# Tuning a nanobody against a MerR-type helix-turn-helix protein

A histidine on one of the target's helices is met by every binding loop of the starting nanobody. Around it lie aromatic side chains, charged groups and a short stretch of loop. The target is an HTH merR-type domain-containing protein from Bacillales, and the sequence shown may be just one domain of it.

Target sequence: MRYYKPIEIAQELQISTSALRHYESWGVVPSPERGENGYRLYTNVHRAYFRCLRALIPGFGFALTYDVLRHIQAAQLDQAFWLVNAEQAKLYEEKSIADQTIALLQDPHLASVGDKKMKQEMTIGEVASLTNVQTSAIRHWEKEGLLVPDRDPDNGYRLYTPVHVRQVLLISSLRKTVYYLEKMKELVQAVEHQSIDKVKEVAGNALDRIHLRNRQQFIGIHQLMELCIETGLIGRKETVLLQANHSFHPDKES

Starting nanobody: QVQLQESGGGLVQPGGSLRLSCAASGRGFRYALYGWFRQAPGKGREFVASIGPGGSVTDYTDSVKGRFTISRDNAKNTMYLQMNNLKPEDTATYYCARQDDIIDVEDERTYDHWGQGTQVTVSS

The two are predicted to dock like this:
């Protein structure tokens, strides 16, 4: 059994011993044993927890990492894994929306929306029909400042142009991603000024960040598996037994 | 996304007290570490105090130990610095900062978000 001083782990992970104290006190890693003089004595298990913590945070964030590691400490392997799996699923949804956005911006039909194929003045109902977006959502986005329709000088009703139709499609596509209001306004304004290249750049940058986060999540999952092996929650035999169970095949001898 | 706003600075006589507040917006307040840094005229920014996500682990630079108390109220998304027995040497612009990934609580380079600062002046 090997023991580590706090400074050895801190140096390995390029964090301060103060950071180790905070994580220990927060409960994200198990409490260490103490030597006769009161110094912390970390084991390989503690080291595995700290390594896993550092690896999970980039791809999953601290809050989810905290919950996952608390479940591991409680020997609740399946609960920990479903939290991780759910977060991967959310990232896949973000990727799907980013892909749809890029495909929408590359669609020749969207590029021609401001052309002769569409009425130059439309009611909110006509826009809702063309975009398959509820009028209540369109009104909400106007209230939030995301959309600024014209007003009919004769009756005061909202008037929408093909540019507004493109903005509604863009907002509808991007509402399911994790964009804050100012980013959304930037994208909508880019469409208004016919700056399709700017919108493509923003969407492409978002996709690049999603790709990076996906790789970071796999790096974190690797260290989570190492932690589960070190703590005995997953044994090498258990993994082999699961594969061996799949070797059970119906006999097809001819 | 995360925004920090300091308040509570001002002019105070030596031996006086001030309470600084740092109001945080955005998500994840209860999971983050918060710190106070200060910058006196013509000097670099230096660590003053920090408080961890659980609220029980705090760190202070030596010159403020026993005089300053950092605290947090997760219900109000607000962090505080109670400064007692103020000295002329405490005169500085005080900055609230947040570290989401706890790396080195005293190293300003590891903090992800910063406030605009509030002036504290200790003079007679």
């Amino acid at each position: 059994m090997r023991y580590y001083k706090p400074i050895e782990i801190a140096q390995e992970l390029q964090i301060s011993t103060s950071a180790l104290r905070h994580y220990e006190s927060w409960g994200v890693v198990p409490s260490p044993e103490r030597g006769e003089n009161g110094y912390r004595l970390y084991t390989n298990v503690h080291r595995a927890y700290f390594r896993c913590l550092r690896a999970l945070i980039p791809g999953f964030g601290f809050a989810l990492t905290y919950d996952v590691l608390r479940h591991i400490q409680a020997a609740q392997l399946d609960q920990a894994f479903w939290l991780v799996n759910a977060e991967q699923a959310k990232l896949y949804e973000e990727k799907s929306i980013a892909d749809q956005t890029i495909a929408l911006l590359q669609d020749p039909h969207l590029a021609s929306v401001g052309d002769k194929k569409m009425k130059q003045e439309m009611t909110i109902g006509e826009v809702a029909s063309l975009t398959n977006v509820q009028t209540s959502a369109i009104r909400h986005w106007e209230k939030e400042g995301l959309l600024v329709p014209d007003r009919d000088p004769d009756n005061g009703y909202r008037l929408y142009t093909p540019v507004h139709v493109r903005q509604v499609l863009l907002i509808s596509s991007l509402r399911k991603t994790v964009y804050y209001l100012e980013k959304m306004k930037e994208l909508v304004q880019a469409v208004e000024h016919q700056s399709i290249d700017k919108v493509k750049e923003v969407a492409g940058n978002a996709l690049d960040r999603i790709h990076l986060r996906n790789r970071q999540q796999f790096i974190g999952i690797h260290q989570l598996m190492e932690l589960c092996i070190e703590t005995g929650l997953i044994g090498r035999k258990e993994t082999v037994l699961l594969q061996a169970n799949h070797s059970f095949h119906p006999d097809k001898e001819s | 996304q995360v925004q920090l706003q300091e308040s509570g600075g001002g002019l105070v006589q030596p031996g006086g007290s001030l309470r600084l507040s740092c109001a945080a917006s955005g998500r994840g307040f209860r999971y983050a570490l918060y710190g106070w840094f200060r910058q006196a005229p013509g000097k670099g920014r230096e660590f003053v105090a920090s408080i961890g996500p659980g609220g029980s682990v705090t760190d202070y630079t030596d010159s403020v130990k026993g005089r300053f108390t950092i605290s947090r109220d997760n219900a109000k998304n607000t962090m505080y610095l109670q400064m007692n027995n103020l000295k002329p040497e405490d005169t500085a612009t005080y900055y609230c900062a947040r570290q989401d990934d706890i790396i080195d609580v005293e190293d300003e380079r590891t903090y992800d978000h910063w406030g605009q600062g509030t002036q504290v002046t200790v003079s007679s």

All structures and binding outcomes here are computed predictions, not measurements. Residues are numbered sequentially along each chain, not by an antibody scheme. Each variant is compared with the template, the best design so far.

## CDR1 and CDR3

What happens with Arg30Val/Ile103Thr, which alters both CDR1 and CDR3? The variant is inferior by the score, and the starting design remains the template. There, binder Arg30 only grazes target Trp26, while binder Ile103 rests against target Ile15 and hydrogen-bonds through its backbone to target Ser16. The variant cannot be placed reliably on the target. The smaller, more polar threonine may suit Ile15 less well, but the effects of the two mutations cannot be separated.

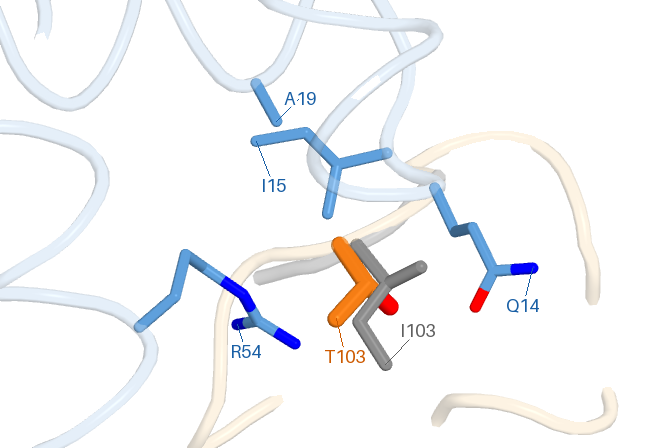
Ile103Thr is shown with target Gln14, Ile15, Ala19 and Arg54, with the old side chain in gray, the new one in orange and target residues in blue. The close-ups each come from a single predicted structure, whose polar contacts are dashed; the text goes by what most predictions agree on, which may be fewer bonds.

Does adding a hydroxyl group to CDR1, through Phe29Tyr, matter? Predicted affinity decreases, so the mutation is dropped. Binder Phe29 has no consistent contact with the target, and the variant yields no trustworthy model of the complex. The contacts leave this loss unexplained.

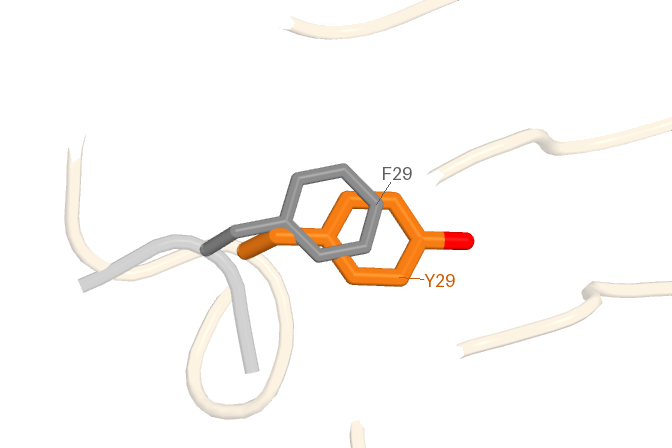
Phe29Tyr is shown with no target residue near enough to draw.

How does Ile102Met in CDR3 fare? Its predicted effect is negative. Binder Ile102 nestles among target Ala19, His22 and Tyr23, and its backbone hydrogen-bonds to Tyr23. With methionine, the binding arrangement becomes uncertain. A longer, flexible chain probably fits this helical surface less well than the compact, branched isoleucine.

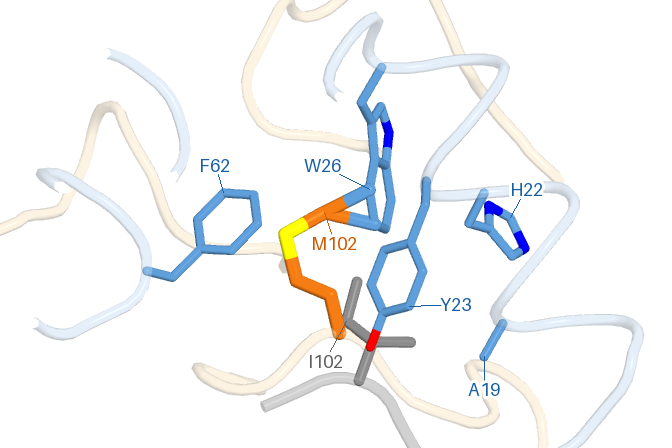
Ile102Met is shown among target Ala19, His22, Tyr23, Trp26 and Phe62.

What comes of Gly28Tyr/Gln99Met, in CDR1 and CDR3 respectively? This variant is far superior by the score and becomes the template. Binder Gly28 makes no lasting contact, whereas Tyr28 lies against target Phe62 and Ala63, a nonpolar patch well suited to an aromatic ring. Position 99 does not engage the target steadily as either glutamine or methionine.

Elsewhere, binder Tyr31 loses its contact with target Trp26 but now touches and hydrogen-bonds to target Asp67. The backbone of binder Asp100 also gains a hydrogen bond to target Tyr66. The new ring is a plausible contributor, but the gain belongs to the pair of mutations.

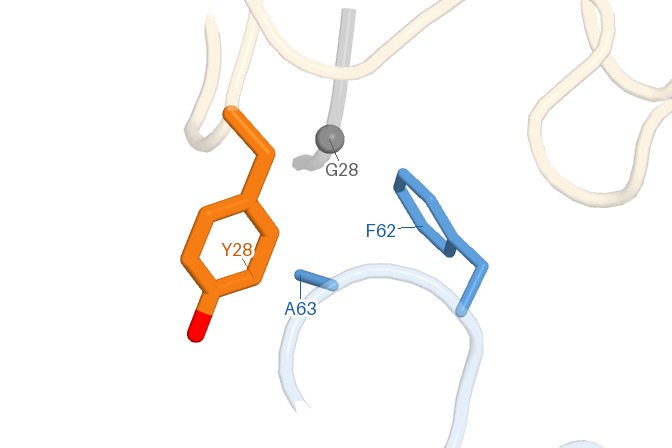
Gly28Tyr is shown beside target Phe62 and Ala63.

## CDR2 and the start of CDR3

What does a single added methyl group, Gly52Ala, do in CDR2? It is predicted to be very damaging. Binder Gly52 just brushes target His22, and the alanine variant finds no dependable position on the target. There may be no room for a side chain here, or the loop may need a backbone shape that only glycine adopts easily.

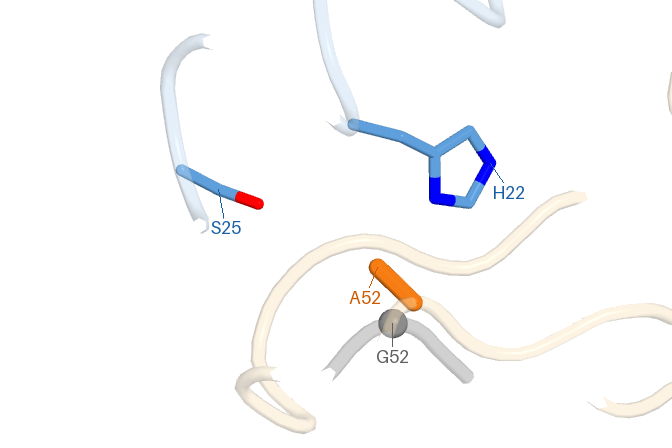
Gly52Ala is shown near target His22 and Ser25.

And Gly52Tyr/Asp100Met, which changes CDR2 and CDR3 together? Predicted affinity decreases sharply. In the template, binder Asp100 leans on target Phe62 and makes the backbone hydrogen bond to target Tyr66. The variant's model is too uncertain to show what becomes of these. The result fits a need for glycine at position 52, although the methionine may share the blame.

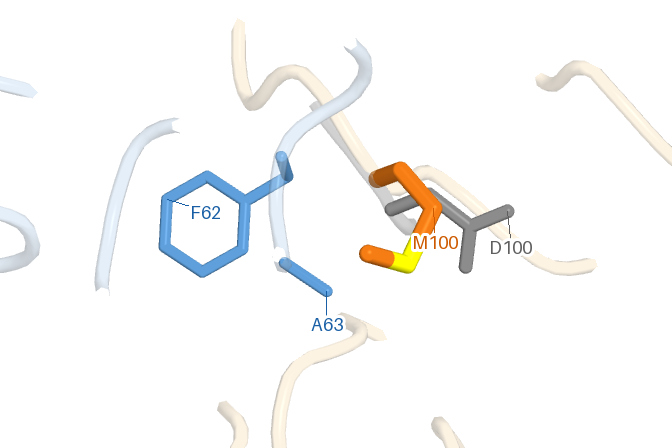
Asp100Met is shown with target Phe62 and Ala63.

How does CDR3 respond to Arg98Pro/Asp100Ser? The predicted effect is negative, and the template stands. Binder Arg98 skims target Phe62, while Pro98 has no regular target contact. Ser100 still touches Phe62 but lacks the backbone hydrogen bond to target Tyr66. Binder Asp101 also loses its hydrogen bond to target Tyr23, and binder Tyr31 trades packing against target Asp67 for Trp26. These scattered changes suggest a shifted loop, which either mutation could cause.

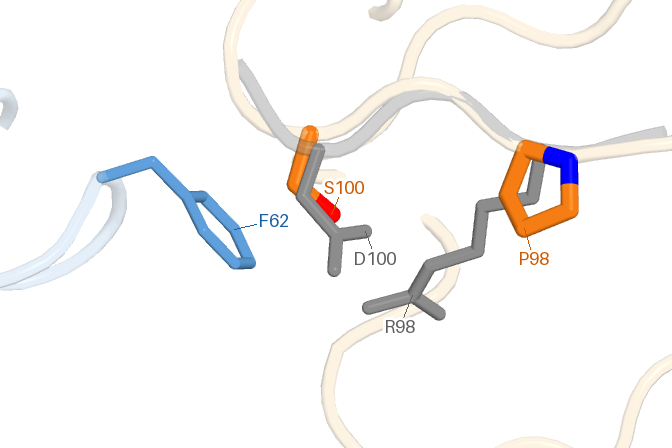
Arg98Pro/Asp100Ser is shown next to target Phe62.

What if an acidic side chain in CDR2 grows by one carbon, as in Asp59Glu? Predicted affinity increases, and Glu59 joins the template. Binder Asp59 forms a salt bridge with target Arg21 and a hydrogen bond with target His22. In this variant's model, Glu59 makes only glancing contact with target Ser18, Arg21 and His22. The negative charge stays near the arginine, but these contacts do not account for the gain.

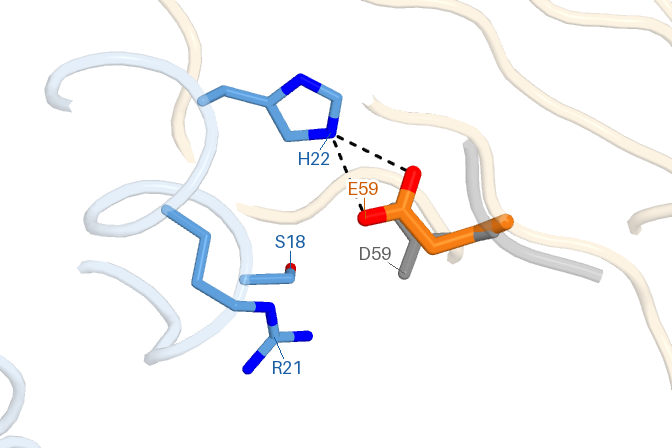
Asp59Glu is shown with target Ser18, Arg21 and His22.

Does Ile51Thr, also in CDR2, make a difference? It is predicted to be advantageous and is carried forward. Binder Ile51 scarcely reaches target His22, and the smaller, polar Thr51 has no persistent partner on the target. An indirect effect on the loop is possible, but the contacts offer no explanation.

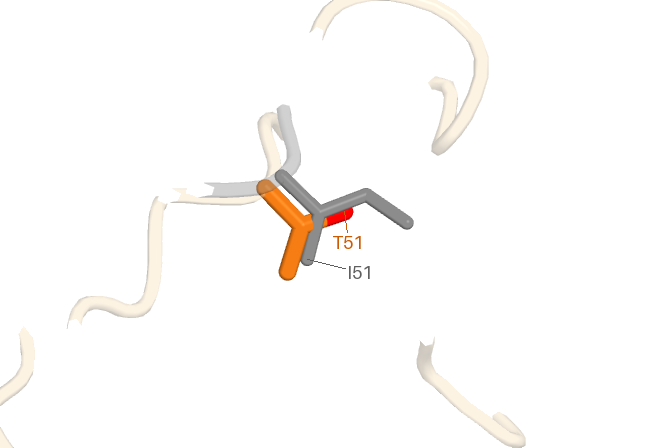
Ile51Thr is shown without target residues, as none lies close enough to draw.

## The middle of CDR3 and the aromatic patch

What follows from Ile102Pro in CDR3? The variant is far inferior by the score. No convincing complex emerges to replace the one in which binder Ile102 sits against target Ala19, His22 and Tyr23. Proline lacks isoleucine's shape, restricts the backbone and has no amide hydrogen, so it could upset both the packing and the backbone hydrogen bond to Tyr23.

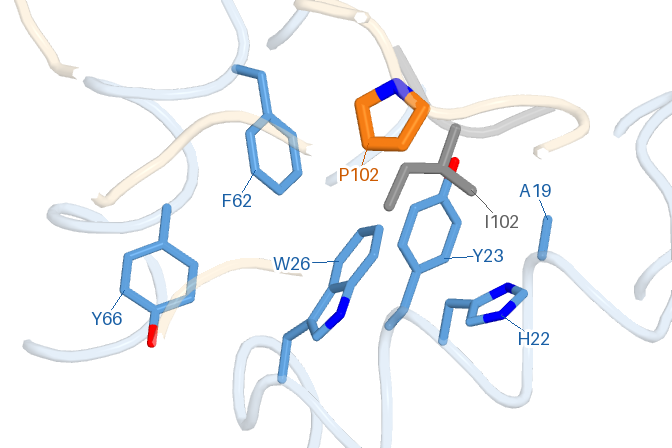
Ile102Pro is shown among target Ala19, His22, Tyr23, Trp26, Phe62 and Tyr66.

What happens when Asp101Gly removes the neighboring side chain? The predicted effect is strongly negative. Binder Asp101 forms a salt bridge with target Arg54, hydrogen-bonds to target Tyr23 and rests on target Ile57. Glycine manages only faint contact with target Tyr23, Ile57 and Phe62.

The losses spread: binder Tyr28 leaves target Phe62, binder Val57 leaves target Ser25, and binder Asp100 loses its backbone hydrogen bond to target Tyr66. A new hydrogen bond between binder Glu59 and target Ser18 does not compensate. The Asp101 carboxylate appears to help position the whole binder.

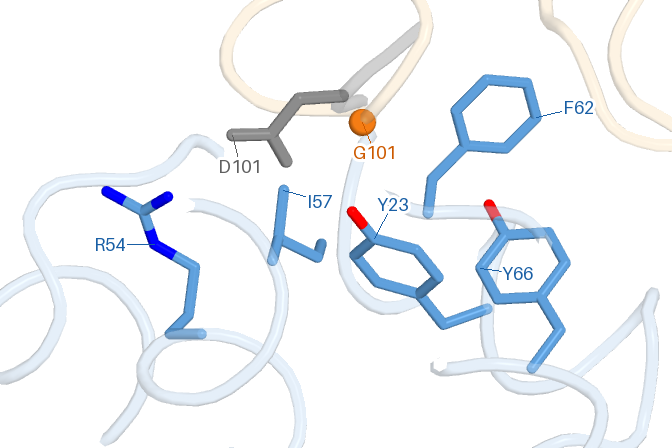
Asp101Gly is shown with target Tyr23, Arg54, Ile57, Phe62 and Tyr66.

How does Tyr28Met in CDR1 compare with the template? Predicted affinity decreases greatly. Binder Tyr28 covers target Phe62 and Ala63, but Met28 keeps only Ala63. Binder Tyr31 no longer packs against target Asp67, and the backbone bond from binder Asp100 to target Tyr66 disappears. Since binder Met99 is still present, this variant isolates the value of the tyrosine. Its broad ring seems to supply a fit that a flexible nonpolar chain does not.

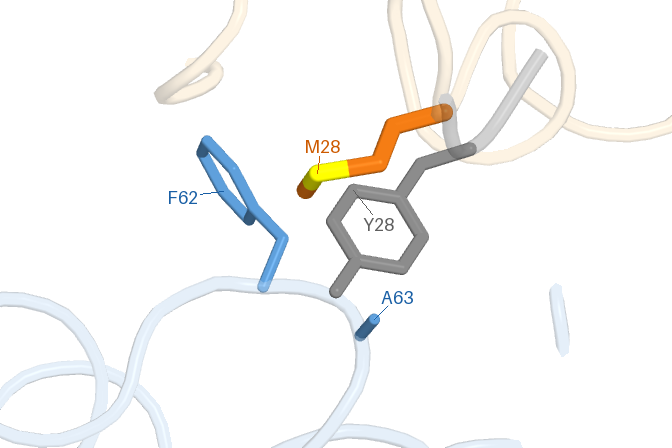
Tyr28Met is shown beside target Phe62 and Ala63.

What is the effect of trimming one carbon from CDR3 with Ile102Val? The mutation is predicted to be highly damaging. Binder Val102 retains contact with target Ala19 and Tyr23, including the backbone hydrogen bond, but touches target Trp26 in place of His22. Binder Ser56 also loses its hydrogen bond to target Ser25. Together with the methionine and proline results, this suggests that the site needs isoleucine's particular length and branching.

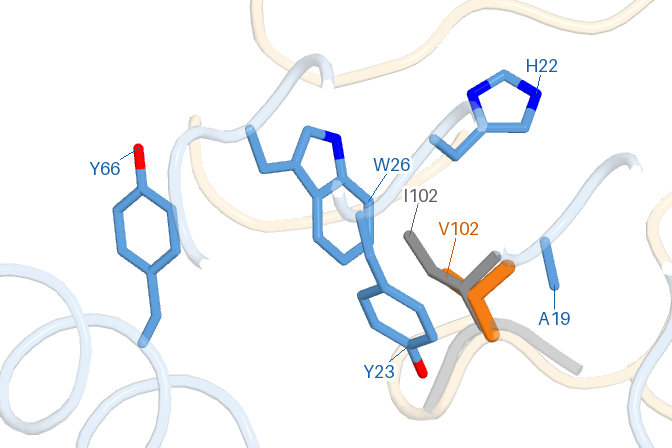
Ile102Val is shown among target Ala19, His22, Tyr23, Trp26 and Tyr66.

What about reversing a CDR3 charge with Asp101Lys? By the score, this variant is much inferior. Its placement on the target is unreliable, so no new contacts can be assigned. Lysine cannot reproduce the aspartate's salt bridge and would probably be repelled by target Arg54.

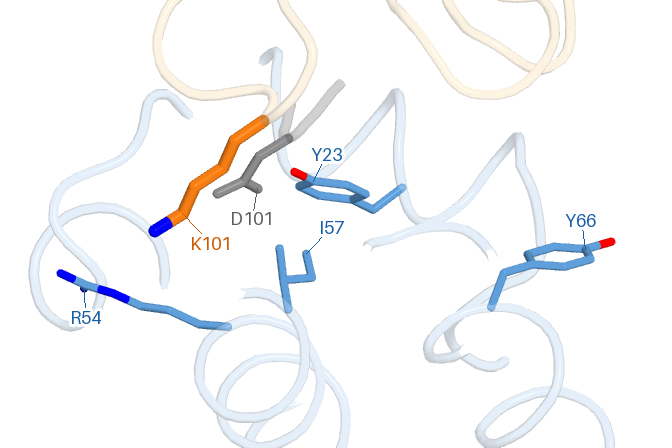
Asp101Lys is shown with target Tyr23, Arg54, Ile57 and Tyr66.

And an aromatic ring at the same position, Asp101Phe? Predicted affinity again decreases steeply, and no clear binding mode appears. Although target Tyr23 and Ile57 offer nonpolar surface, phenylalanine can replace neither the side-chain hydrogen bond nor the salt bridge. The missing carboxylate is the likeliest common cause for the glycine, lysine and phenylalanine results.

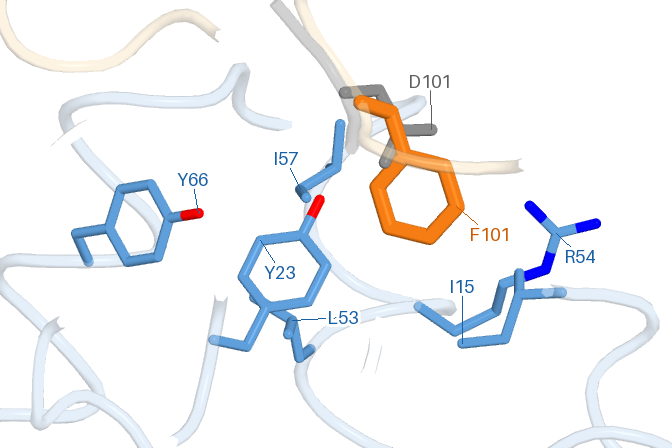
Asp101Phe is shown among target Ile15, Tyr23, Leu53, Arg54, Ile57 and Tyr66.

## Where CDR3 meets the target's loop

How does Ile103Met in CDR3 turn out? It is inferior by the score and is not kept. Like isoleucine, binder Met103 lies against target Ile15 and holds the backbone hydrogen bonding to target Ser16, so the contacts do not explain the difference. Isoleucine may simply fit more snugly, which would also agree with the earlier variant containing Thr103.

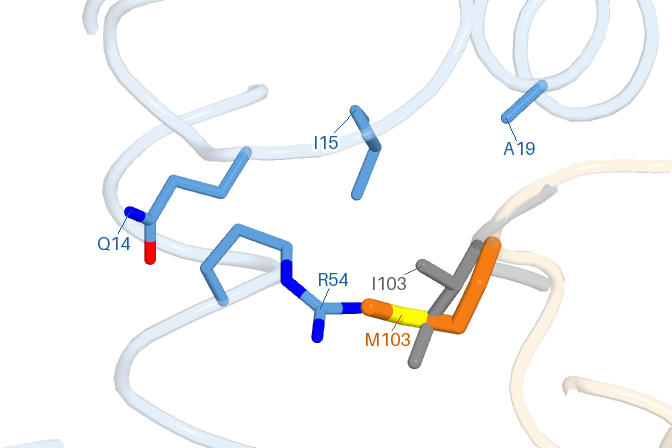
Ile103Met is shown with target Gln14, Ile15, Ala19 and Arg54.

## The whole interface

The best design carries Gly28Tyr/Ile51Thr/Asp59Glu/Gln99Met. It is far superior to the starting nanobody by the score, and its interface is predicted with confidence. In this model, binder Glu59 does form a salt bridge with target Arg21, and binder Tyr31 touches target Trp26, so these details vary between predictions.

Final sequence: QVQLQESGGGLVQPGGSLRLSCAASGRYFRYALYGWFRQAPGKGREFVASTGPGGSVTEYTDSVKGRFTISRDNAKNTMYLQMNNLKPEDTATYYCARMDDIIDVEDERTYDHWGQGTQVTVSS

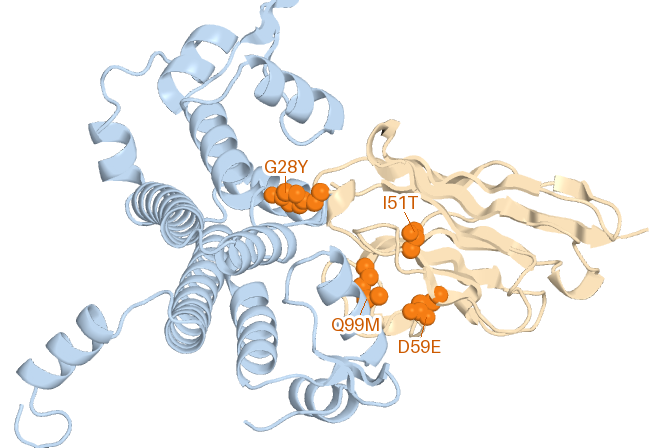
The final complex is shown with the target in pale blue, the binder in pale orange and the side chains that differ from the start as orange spheres.

The predictions favor a binder whose CDR3 presents Asp101 to target Arg54 and Tyr23, Ile102 to target Ala19, His22 and Tyr23, and Ile103 to target Ile15, with backbone hydrogen bonding to target Ser16. In CDR1, they favor aromatic rings at positions 28 and 31 over target Phe62 and Ala63, with Tyr31 also bonding to target Asp67. In CDR2, they favor Gly52, Thr51 and Glu59, although the contacts do not show why the latter two help.

The predictions argue against removing the acid at binder position 101, adding a side chain at 52, giving up the ring at 28, adding a hydroxyl to Phe29 or replacing Arg98 and Asp100 together. They also disfavor even conservative nonpolar swaps at 102 and 103, where this target appears to need a precise shape.